Side-chain swaps in an antibody Fv against a bacterial VOC domain-containing protein

The surface this antibody covers on its target, a bacterial VOC domain-containing protein, includes a helical face, a short acidic stretch, and nearby strands and loops. All structures and outcomes here are a model's predictions, plausible but unverified by measurement.

Target: MTINLNHTIIPTKNKQASAEFFAHLFGLKVESPMGHFAVVQINDTLTFDFAERDVFESHHYAFHVSDEEFDSIFARVQEAELDYSSDPMHKNVGKINHRKGGRGFYFYDLDGHNLELLTRV

Starting binder: VH: QVQLQQSGAELVKPGASVKLSCTPSGFEEPPHRYQWVKQRPEQGLEWIGRIIPYDGDTKYDPKFQGKATITADTSSNTAYLQLSSLTSEDTAVYYCASRKRGRSPGNFMEYWGQGTTVTVSS VL: DIEMTQSPSSLGVSVGEKVTMSCKSSQNLQSDDDSFVFLAWYQQKPGQSPKLLIYWVKFRYSGVPDRFTGTGSGTDFTLTISSVKAEDLAVYYCQQMTKKLRTFGAGTKLELK

Co-folded model of the target and the binder:
Amino acid sequence: MTINLNHTIIPTKNKQASAEFFAHLFGLKVESPMGHFAVVQINDTLTFDFAERDVFESHHYAFHVSDEEFDSIFARVQEAELDYSSDPMHKNVGKINHRKGGRGFYFYDLDGHNLELLTRV
Amino acid sequence: QVQLQQSGAELVKPGASVKLSCTPSGFEEPPHRYQWVKQRPEQGLEWIGRIIPYDGDTKYDPKFQGKATITADTSSNTAYLQLSSLTSEDTAVYYCASRKRGRSPGNFMEYWGQGTTVTVSS
Amino acid sequence: DIEMTQSPSSLGVSVGEKVTMSCKSSQNLQSDDDSFVFLAWYQQKPGQSPKLLIYWVKFRYSGVPDRFTGTGSGTDFTLTISSVKAEDLAVYYCQQMTKKLRTFGAGTKLELK
Repeated sequence: MTINLNHTIIPTKNKQASAEFFAHLFGLKVESPMGHFAVVQINDTLTFDFAERDVFESHHYAFHVSDEEFDSIFARVQEAELDYSSDPMHKNVGKINHRKGGRGFYFYDLDGHNLELLTRV
Repeated sequence: QVQLQQSGAELVKPGASVKLSCTPSGFEEPPHRYQWVKQRPEQGLEWIGRIIPYDGDTKYDPKFQGKATITADTSSNTAYLQLSSLTSEDTAVYYCASRKRGRSPGNFMEYWGQGTTVTVSS
Repeated sequence: DIEMTQSPSSLGVSVGEKVTMSCKSSQNLQSDDDSFVFLAWYQQKPGQSPKLLIYWVKFRYSGVPDRFTGTGSGTDFTLTISSVKAEDLAVYYCQQMTKKLRTFGAGTKLELK
């Protein structure tokens, strides 16, 4: 089975700002523009295509990451003094979880999308 | 309308202490961070420090260690700045600043209170 | 510790002129593998509280007119007003937030000739 998500559109108020901040936190880069999109290459087969919208609903994006990636990304989240929580409803602020013996946390991006890192699935 | 409401002006004597307050209103949820900034008459801005109310974590600029104490009361959603051993150099306007919970464009000062004037005179 | 030096301290202008002001840090604000810089510009009009103008070097905060442009990298940052209006008369402060402390520059005062 070789089905891979190739790209998805991320609605945002300011595509360049959102793409640059996301790339900074995740240790990635903003690619050359593609039409009306600001693009971040997530991995070999997936891009996030940031597109400006006036109105949109919050989305949830969860990223399965290595322990090394978790450490790097979490350090940047803390350095930026972003709010983060152990739970998807953001009730346990300033905590991480240990679901399935791994590590995980949630934080909102600039547009209110609920981002999640986890080391174990 | 989002506001940071600061306590009123203070006229105090050298050597005394004063406690200033900052209360959010109009926010969907109370801010997770409050910062304090000093501005002496006809001078620039100086960052004093900040507090994260839910765990009481504070950071201060070294110049204000021992001078300023930042606290918060989560039950009243109010942040405080206490200034001790006041001298004429403490005569200034003191601002509180914050950002929206969870959606701010980083760690800068999105919203500012109206300022509280502290005058230290004998 | 990081010092932020703004120049000039004061600048006289006529309405409609292009204005450029400088903010320099005593240390490089970029890491070796990341060009992202937590640097902001604030505007303070007479008798008012400061307000956020530019964040992350170059992004205008909500409601800020497009005549305001931020640029820069490393140690050198610039705020430009393409065509000054009377309502732009204020003191402008840069602030870095990259090294755990928040450091303001001393400000650039913009006033009419």

Binder residues are marked VH or VL and numbered sequentially along each chain; unmarked residues are the target's. Each design is compared with the current lead, initially the starting binder.

Problem 1. Is VH p.Arg99Gly + VL p.Asp34Glu a poorer binder than the current lead? Solution. Yes, it is predicted to be far poorer. VH Gly99 gives up a salt bridge to Asp83 and a hydrogen bond to the Glu81 backbone. VL Glu34 loses the aspartate's hold on His24 and sits near Glu79, where like charges probably repel. Either swap could be responsible.

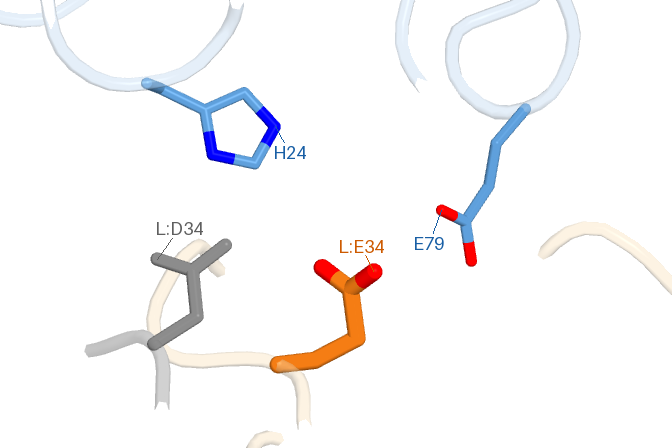
VL p.Asp34Glu near His24 and Glu79, with the old binder laid onto the new pose, the old side chain gray, the new orange and target residues blue. The close-ups each come from a single predicted structure, whose polar contacts are dashed; some don't hold up in repeat predictions, and the text doesn't count them.

Problem 2. Is VH p.Tyr54Gly + VH p.Lys59Arg a weaker or stronger partner for the target? Solution. Apparently neither, as modelled, and the lead stays. In CDR-H2, VH Gly54 loses the ring's packing against Val93 and Gly94, while VH Arg59 only grazes Glu81, the lysine's salt-bridge partner. These contacts seem to contribute little.

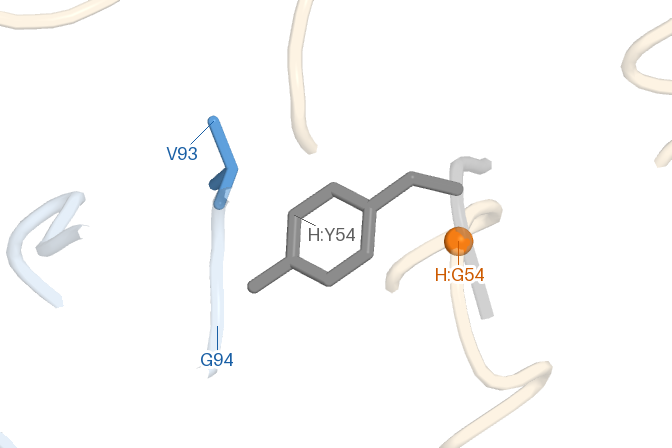
VH p.Tyr54Gly beside Val93 and Gly94.

Problem 3. Is binding enhanced by VH p.Tyr54Trp + VL p.Phe36Leu + VL p.Thr98Arg? Solution. No, predicted binding is diminished. VH Trp54 and VL Arg98 meet the same residues as their predecessors. The smaller VL Leu36 loses Phe21, as does VL Phe38, suggesting a loosened aromatic cluster. The salt bridge from VH Lys59 to Glu81 also goes.

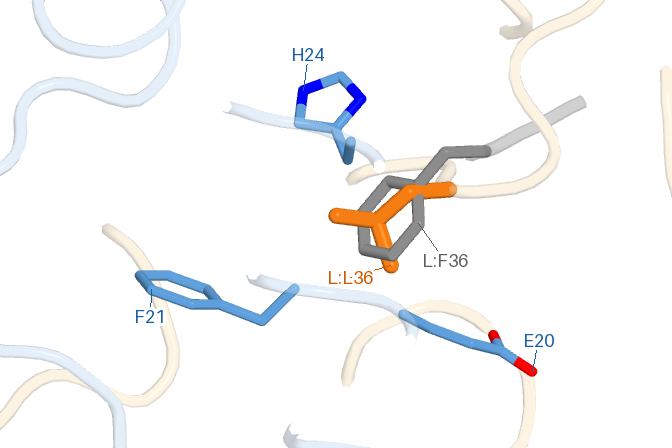
VL p.Phe36Leu with Glu20, Phe21 and His24.

Problem 4. How does VH p.Arg33Tyr + VL p.Asp34Leu + VL p.Tyr55Trp rate as a modification? Solution. Very harmful, the model predicts. VH Tyr33 makes no stable contact where arginine bridges Glu81 and Asp83, and VL Leu34 touches His24 without a hydrogen bond. Framework residue VL Trp55 gains Leu110, but this apparently cannot offset those losses and the separation of VL Phe36 and VL Phe38 from Phe21.

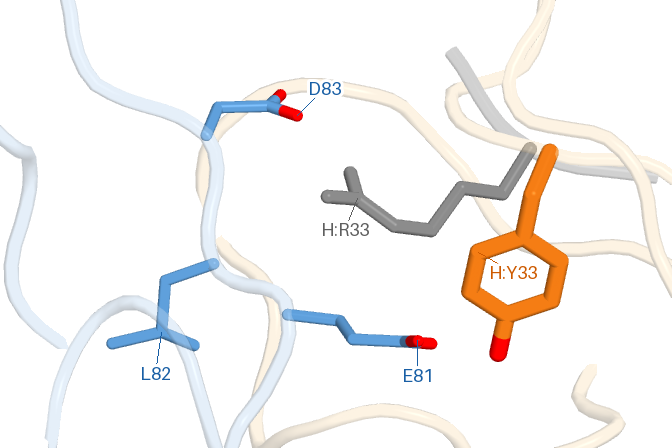
VH p.Arg33Tyr with Glu81, Leu82 and Asp83.

Problem 5. Is VH p.Arg33Tyr + VH p.Gly102Thr a poorer binder than the current lead? Solution. No, it is predicted to bind better, and both swaps enter the lead. Here VH Tyr33 lies against Glu81 and hydrogen-bonds to it. In CDR-H3, VH Thr102 trades glycine's backbone bond to Asp83 for packing against Tyr108, and VH Arg103 gains a bond to the Asp111 backbone. Neither swap earns sole credit, but comparison with design 4 suggests that the tyrosine's fit depends on the accompanying changes.

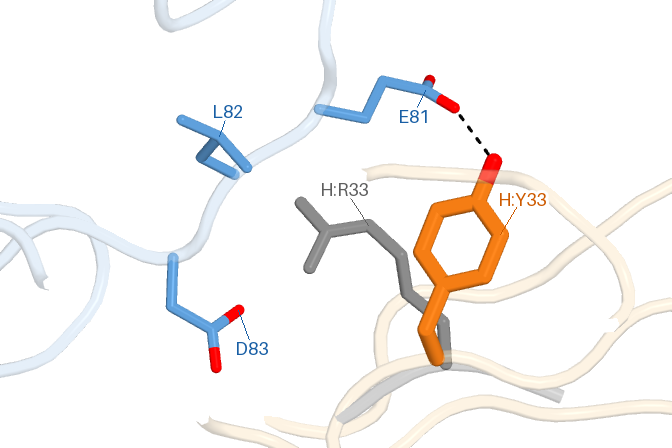
VH p.Arg33Tyr beside Glu81, Leu82 and Asp83.

Problem 6. Is VH p.Arg101Asn + VL p.Phe36Gln + VL p.Arg102Tyr a weaker or stronger partner? Solution. Much weaker, by prediction. Two salt bridges to the acidic stretch disappear: VH Asn101 hardly reaches Asp83, and VL Tyr102 offers Glu81 only a hydrogen bond. Polar VL Gln36 keeps His24 but loses Glu20 and Phe21. Lost charge pairing and lost packing probably both contribute.

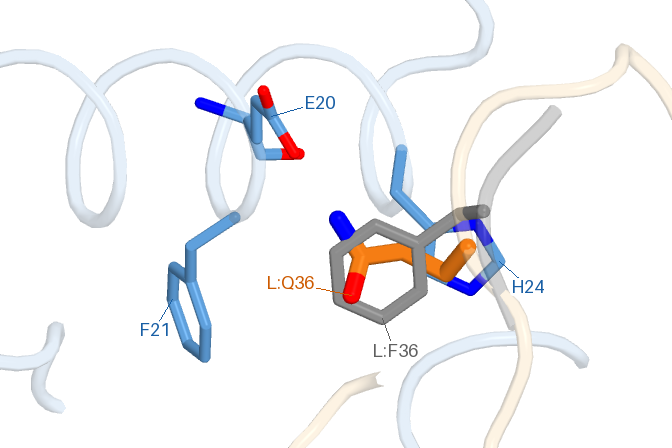
VL p.Phe36Gln with Glu20, Phe21 and His24.

Problem 7. Is binding enhanced by VH p.Arg99Ile + VL p.Phe36Asp + VL p.Arg102His? Solution. No, computed binding is greatly diminished. The complex cannot be placed reliably, so its contacts are unknown. Plausibly, it suffers from removing arginines that pair with Asp83 and Glu81 and from putting a carboxylate where a ring meets Glu20 and Phe21.

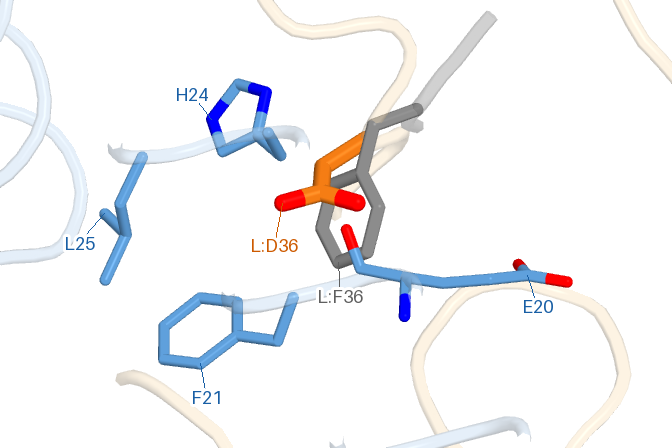
VL p.Phe36Asp laid onto the earlier design's pose, near Glu20, Phe21 and His24.

Problem 8. How does VH p.Arg50Gln + VL p.Phe38Val rate? Solution. Very harmful to predicted binding. VH Gln50 reduces a salt bridge with Glu81 to a hydrogen bond, and VH Tyr33 loses that glutamate altogether. VL Val38, probably too short, makes none of the ring's contacts with Phe21, His24 and Ala80.

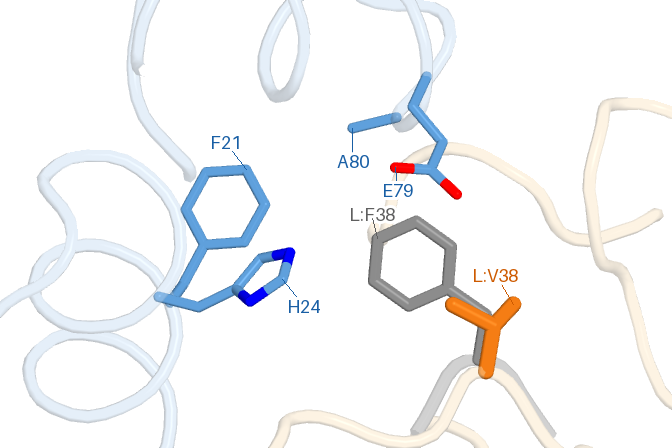
VL p.Phe38Val with Phe21, His24, Glu79 and Ala80.

Problem 9. Is VH p.Tyr33Lys + VL p.Asp34Gln + VL p.Phe59Ser a poorer binder than the current lead? Solution. Yes, far poorer in the model. VH Lys33 forms a salt bridge with Glu81, but VH Arg99 loses its own with Asp83. VL Gln34 leaves His24, and VL Ser59 exchanges packing along Gln16, Ala17 and Glu20 for a hydrogen bond to Glu20. The new polar contacts seem inadequate compensation.

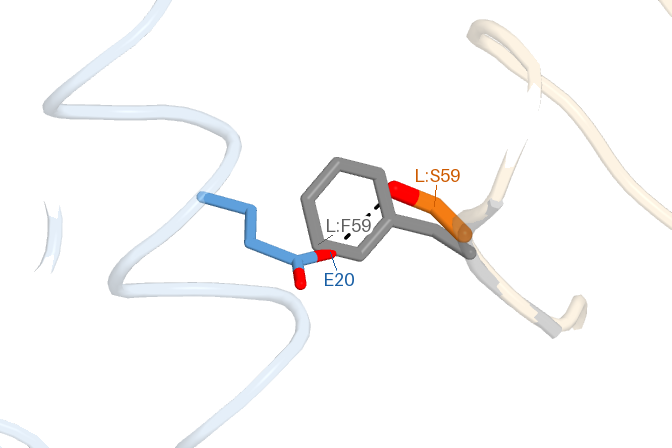
VL p.Phe59Ser near Glu20, with the old binder laid onto the new pose.

Problem 10. Is VH p.Asn107Asp + VL p.Phe36Leu a weaker or stronger partner? Solution. Much weaker, it appears from the model. As in design 3, VL Leu36 and VL Phe38 both lose Phe21; here the leucine also misses Glu20. VH Asp107 rests against Ala80, but brings negative charge toward Glu79 and Glu81, which may add to the cost.

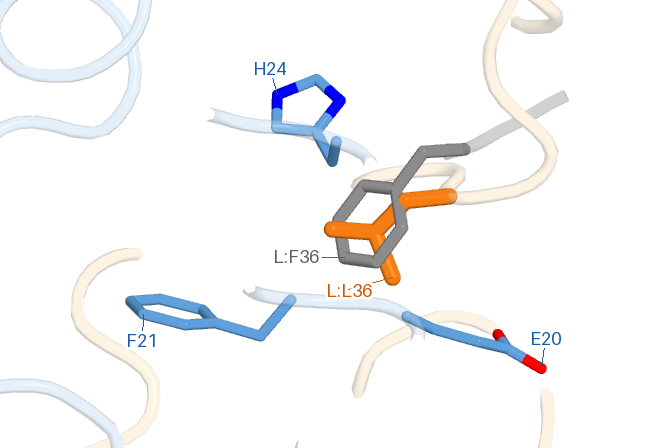
VL p.Phe36Leu beside Glu20, Phe21 and His24.

Problem 11. Is binding enhanced by VL p.Phe36His + VL p.Phe59Arg + VL p.Arg102Lys? Solution. No, it is expected to fall sharply. No dependable arrangement emerges, so new contacts cannot explain the result. Making two helix-facing phenylalanines polar may spoil their packing, and lysine may not reproduce arginine's geometry at Glu81.

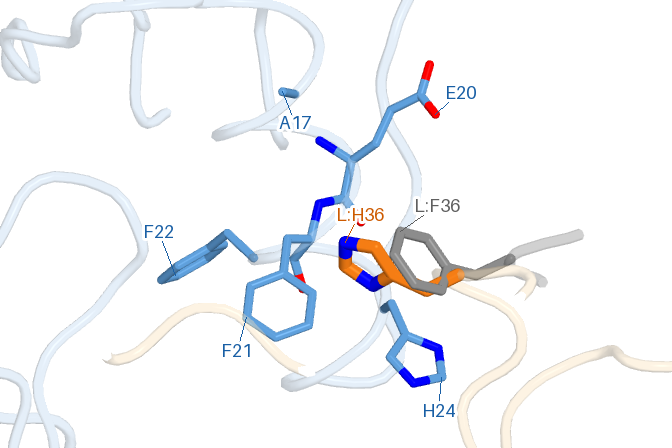
VL p.Phe36His laid onto the earlier design's pose, near Glu20, Phe21 and His24.

Problem 12. How does VH p.Tyr33Asn + VL p.Phe59Met rate? Solution. Most likely very harmful, as computed. VL Met59 still covers Gln16, Ala17 and Glu20, whereas the short VH Asn33 loses Glu81, and VH Arg99 no longer pairs with Asp83. This points toward the VH swap without clearing the methionine.

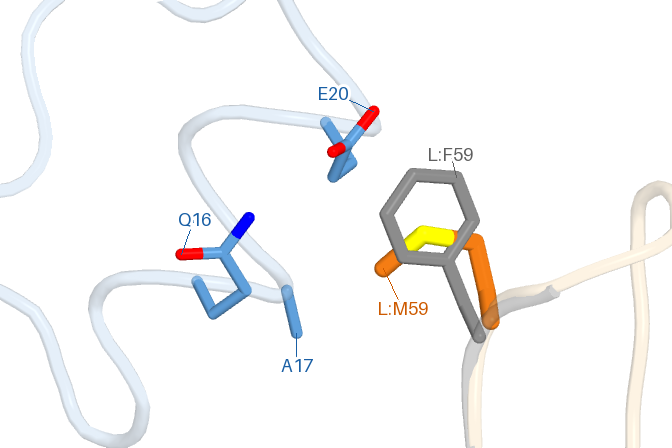
VL p.Phe59Met near Gln16, Ala17 and Glu20, with the old binder laid onto the new pose.

Problem 13. Is VL p.Asp33His + VL p.Asp34Pro a poorer binder than the current lead? Solution. Yes, the prediction is far poorer. VL His33 gains contact with His24 and Arg76, but VL Pro34 loses His24, and VL Phe38 parts from Phe21 and His24. Proline restricts the backbone and may reshape CDR-L1.

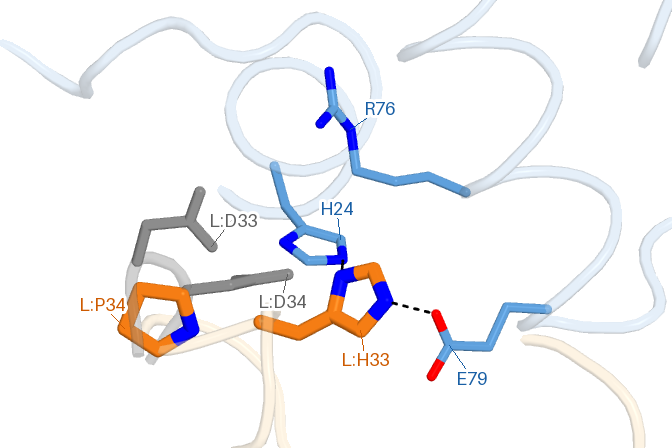
VL p.Asp33His + VL p.Asp34Pro near His24, Arg76 and Glu79, with the old binder laid onto the new pose.

Problem 14. Is VH p.His32Thr + VH p.Asn107Ala + VL p.Met97Leu a weaker or stronger partner? Solution. Stronger, the model indicates, and all three swaps join the lead. VH Thr32 keeps a hydrogen bond to Asp83 while shedding histidine's packing there and at Val93. VH Ala107 only brushes Ala80, and VL Leu97, like the methionine, makes no lasting contact. The benefit may be indirect, since VH Arg101 gains a hydrogen bond to the His90 backbone and VH Arg103 reaches Leu110.

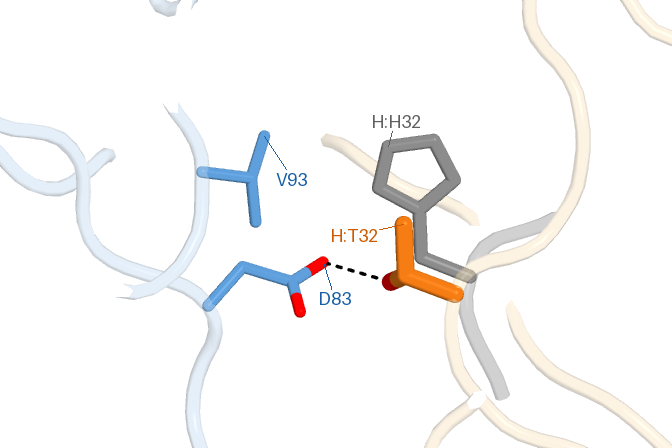
VH p.His32Thr with Asp83 and Val93.

Problem 15. Is binding enhanced by VH p.Arg99Phe + VH p.Arg103His + VL p.Phe36Tyr? Solution. No, modelled binding is greatly diminished. VH Phe99 cannot supply arginine's bonds to Asp83 and the Glu81 backbone, and VH His103 keeps Asp111 and Gly112 but loses Leu110. VL Tyr36, although aromatic, retains only His24, while VL Phe38 loses Phe21 and His24. The damage is probably shared.

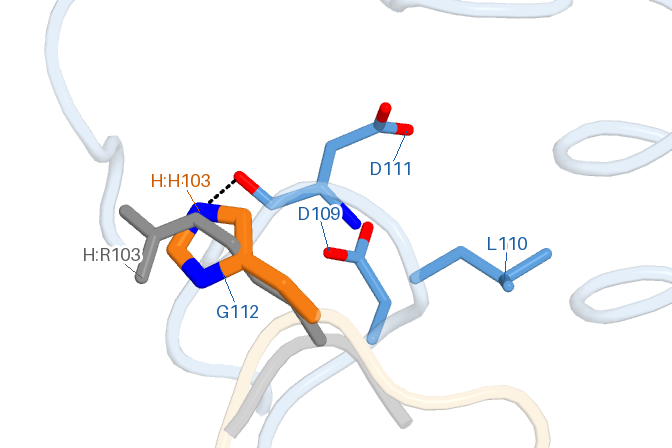
VH p.Arg103His with Asp109, Leu110, Asp111 and Gly112.

The best design overall is design 14, which carries VH p.His32Thr + VH p.Arg33Tyr + VH p.Gly102Thr + VH p.Asn107Ala + VL p.Met97Leu. It is predicted to bind better than the start, with a confidently modelled interface.

Final binder: VH: QVQLQQSGAELVKPGASVKLSCTPSGFEEPPTYYQWVKQRPEQGLEWIGRIIPYDGDTKYDPKFQGKATITADTSSNTAYLQLSSLTSEDTAVYYCASRKRTRSPGAFMEYWGQGTTVTVSS VL: DIEMTQSPSSLGVSVGEKVTMSCKSSQNLQSDDDSFVFLAWYQQKPGQSPKLLIYWVKFRYSGVPDRFTGTGSGTDFTLTISSVKAEDLAVYYCQQLTKKLRTFGAGTKLELK

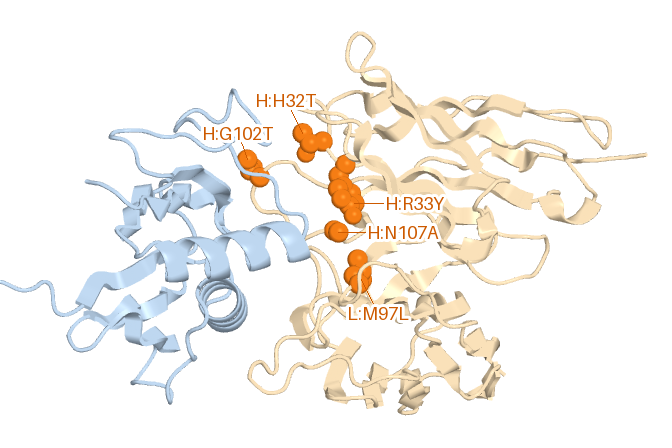
The final complex, with the target pale blue, the binder pale orange and side chains that differ from the start as orange spheres.

What this target wants must be inferred, since no swap is tested alone. At Glu81 and Asp83, the predictions favor positive charge from VH Arg50, VH Arg99 and VL Arg102, supported by neutral hydrogen bonders, VH Thr32 and VH Tyr33. Along the helical face they favor the rings of VL Phe36, VL Phe38, VL Trp56 and VL Phe59, with VL Asp34 bonding to His24. VH Thr102 and VH Arg103 extend the packing to Tyr108 and Leu110, while VH Tyr54 appears dispensable.

The predictions disfavor designs that remove those three arginines, replace VL Asp34, or exchange the helix-facing phenylalanines, even for similar side chains. Lost packing against Phe21 is a recurring warning sign.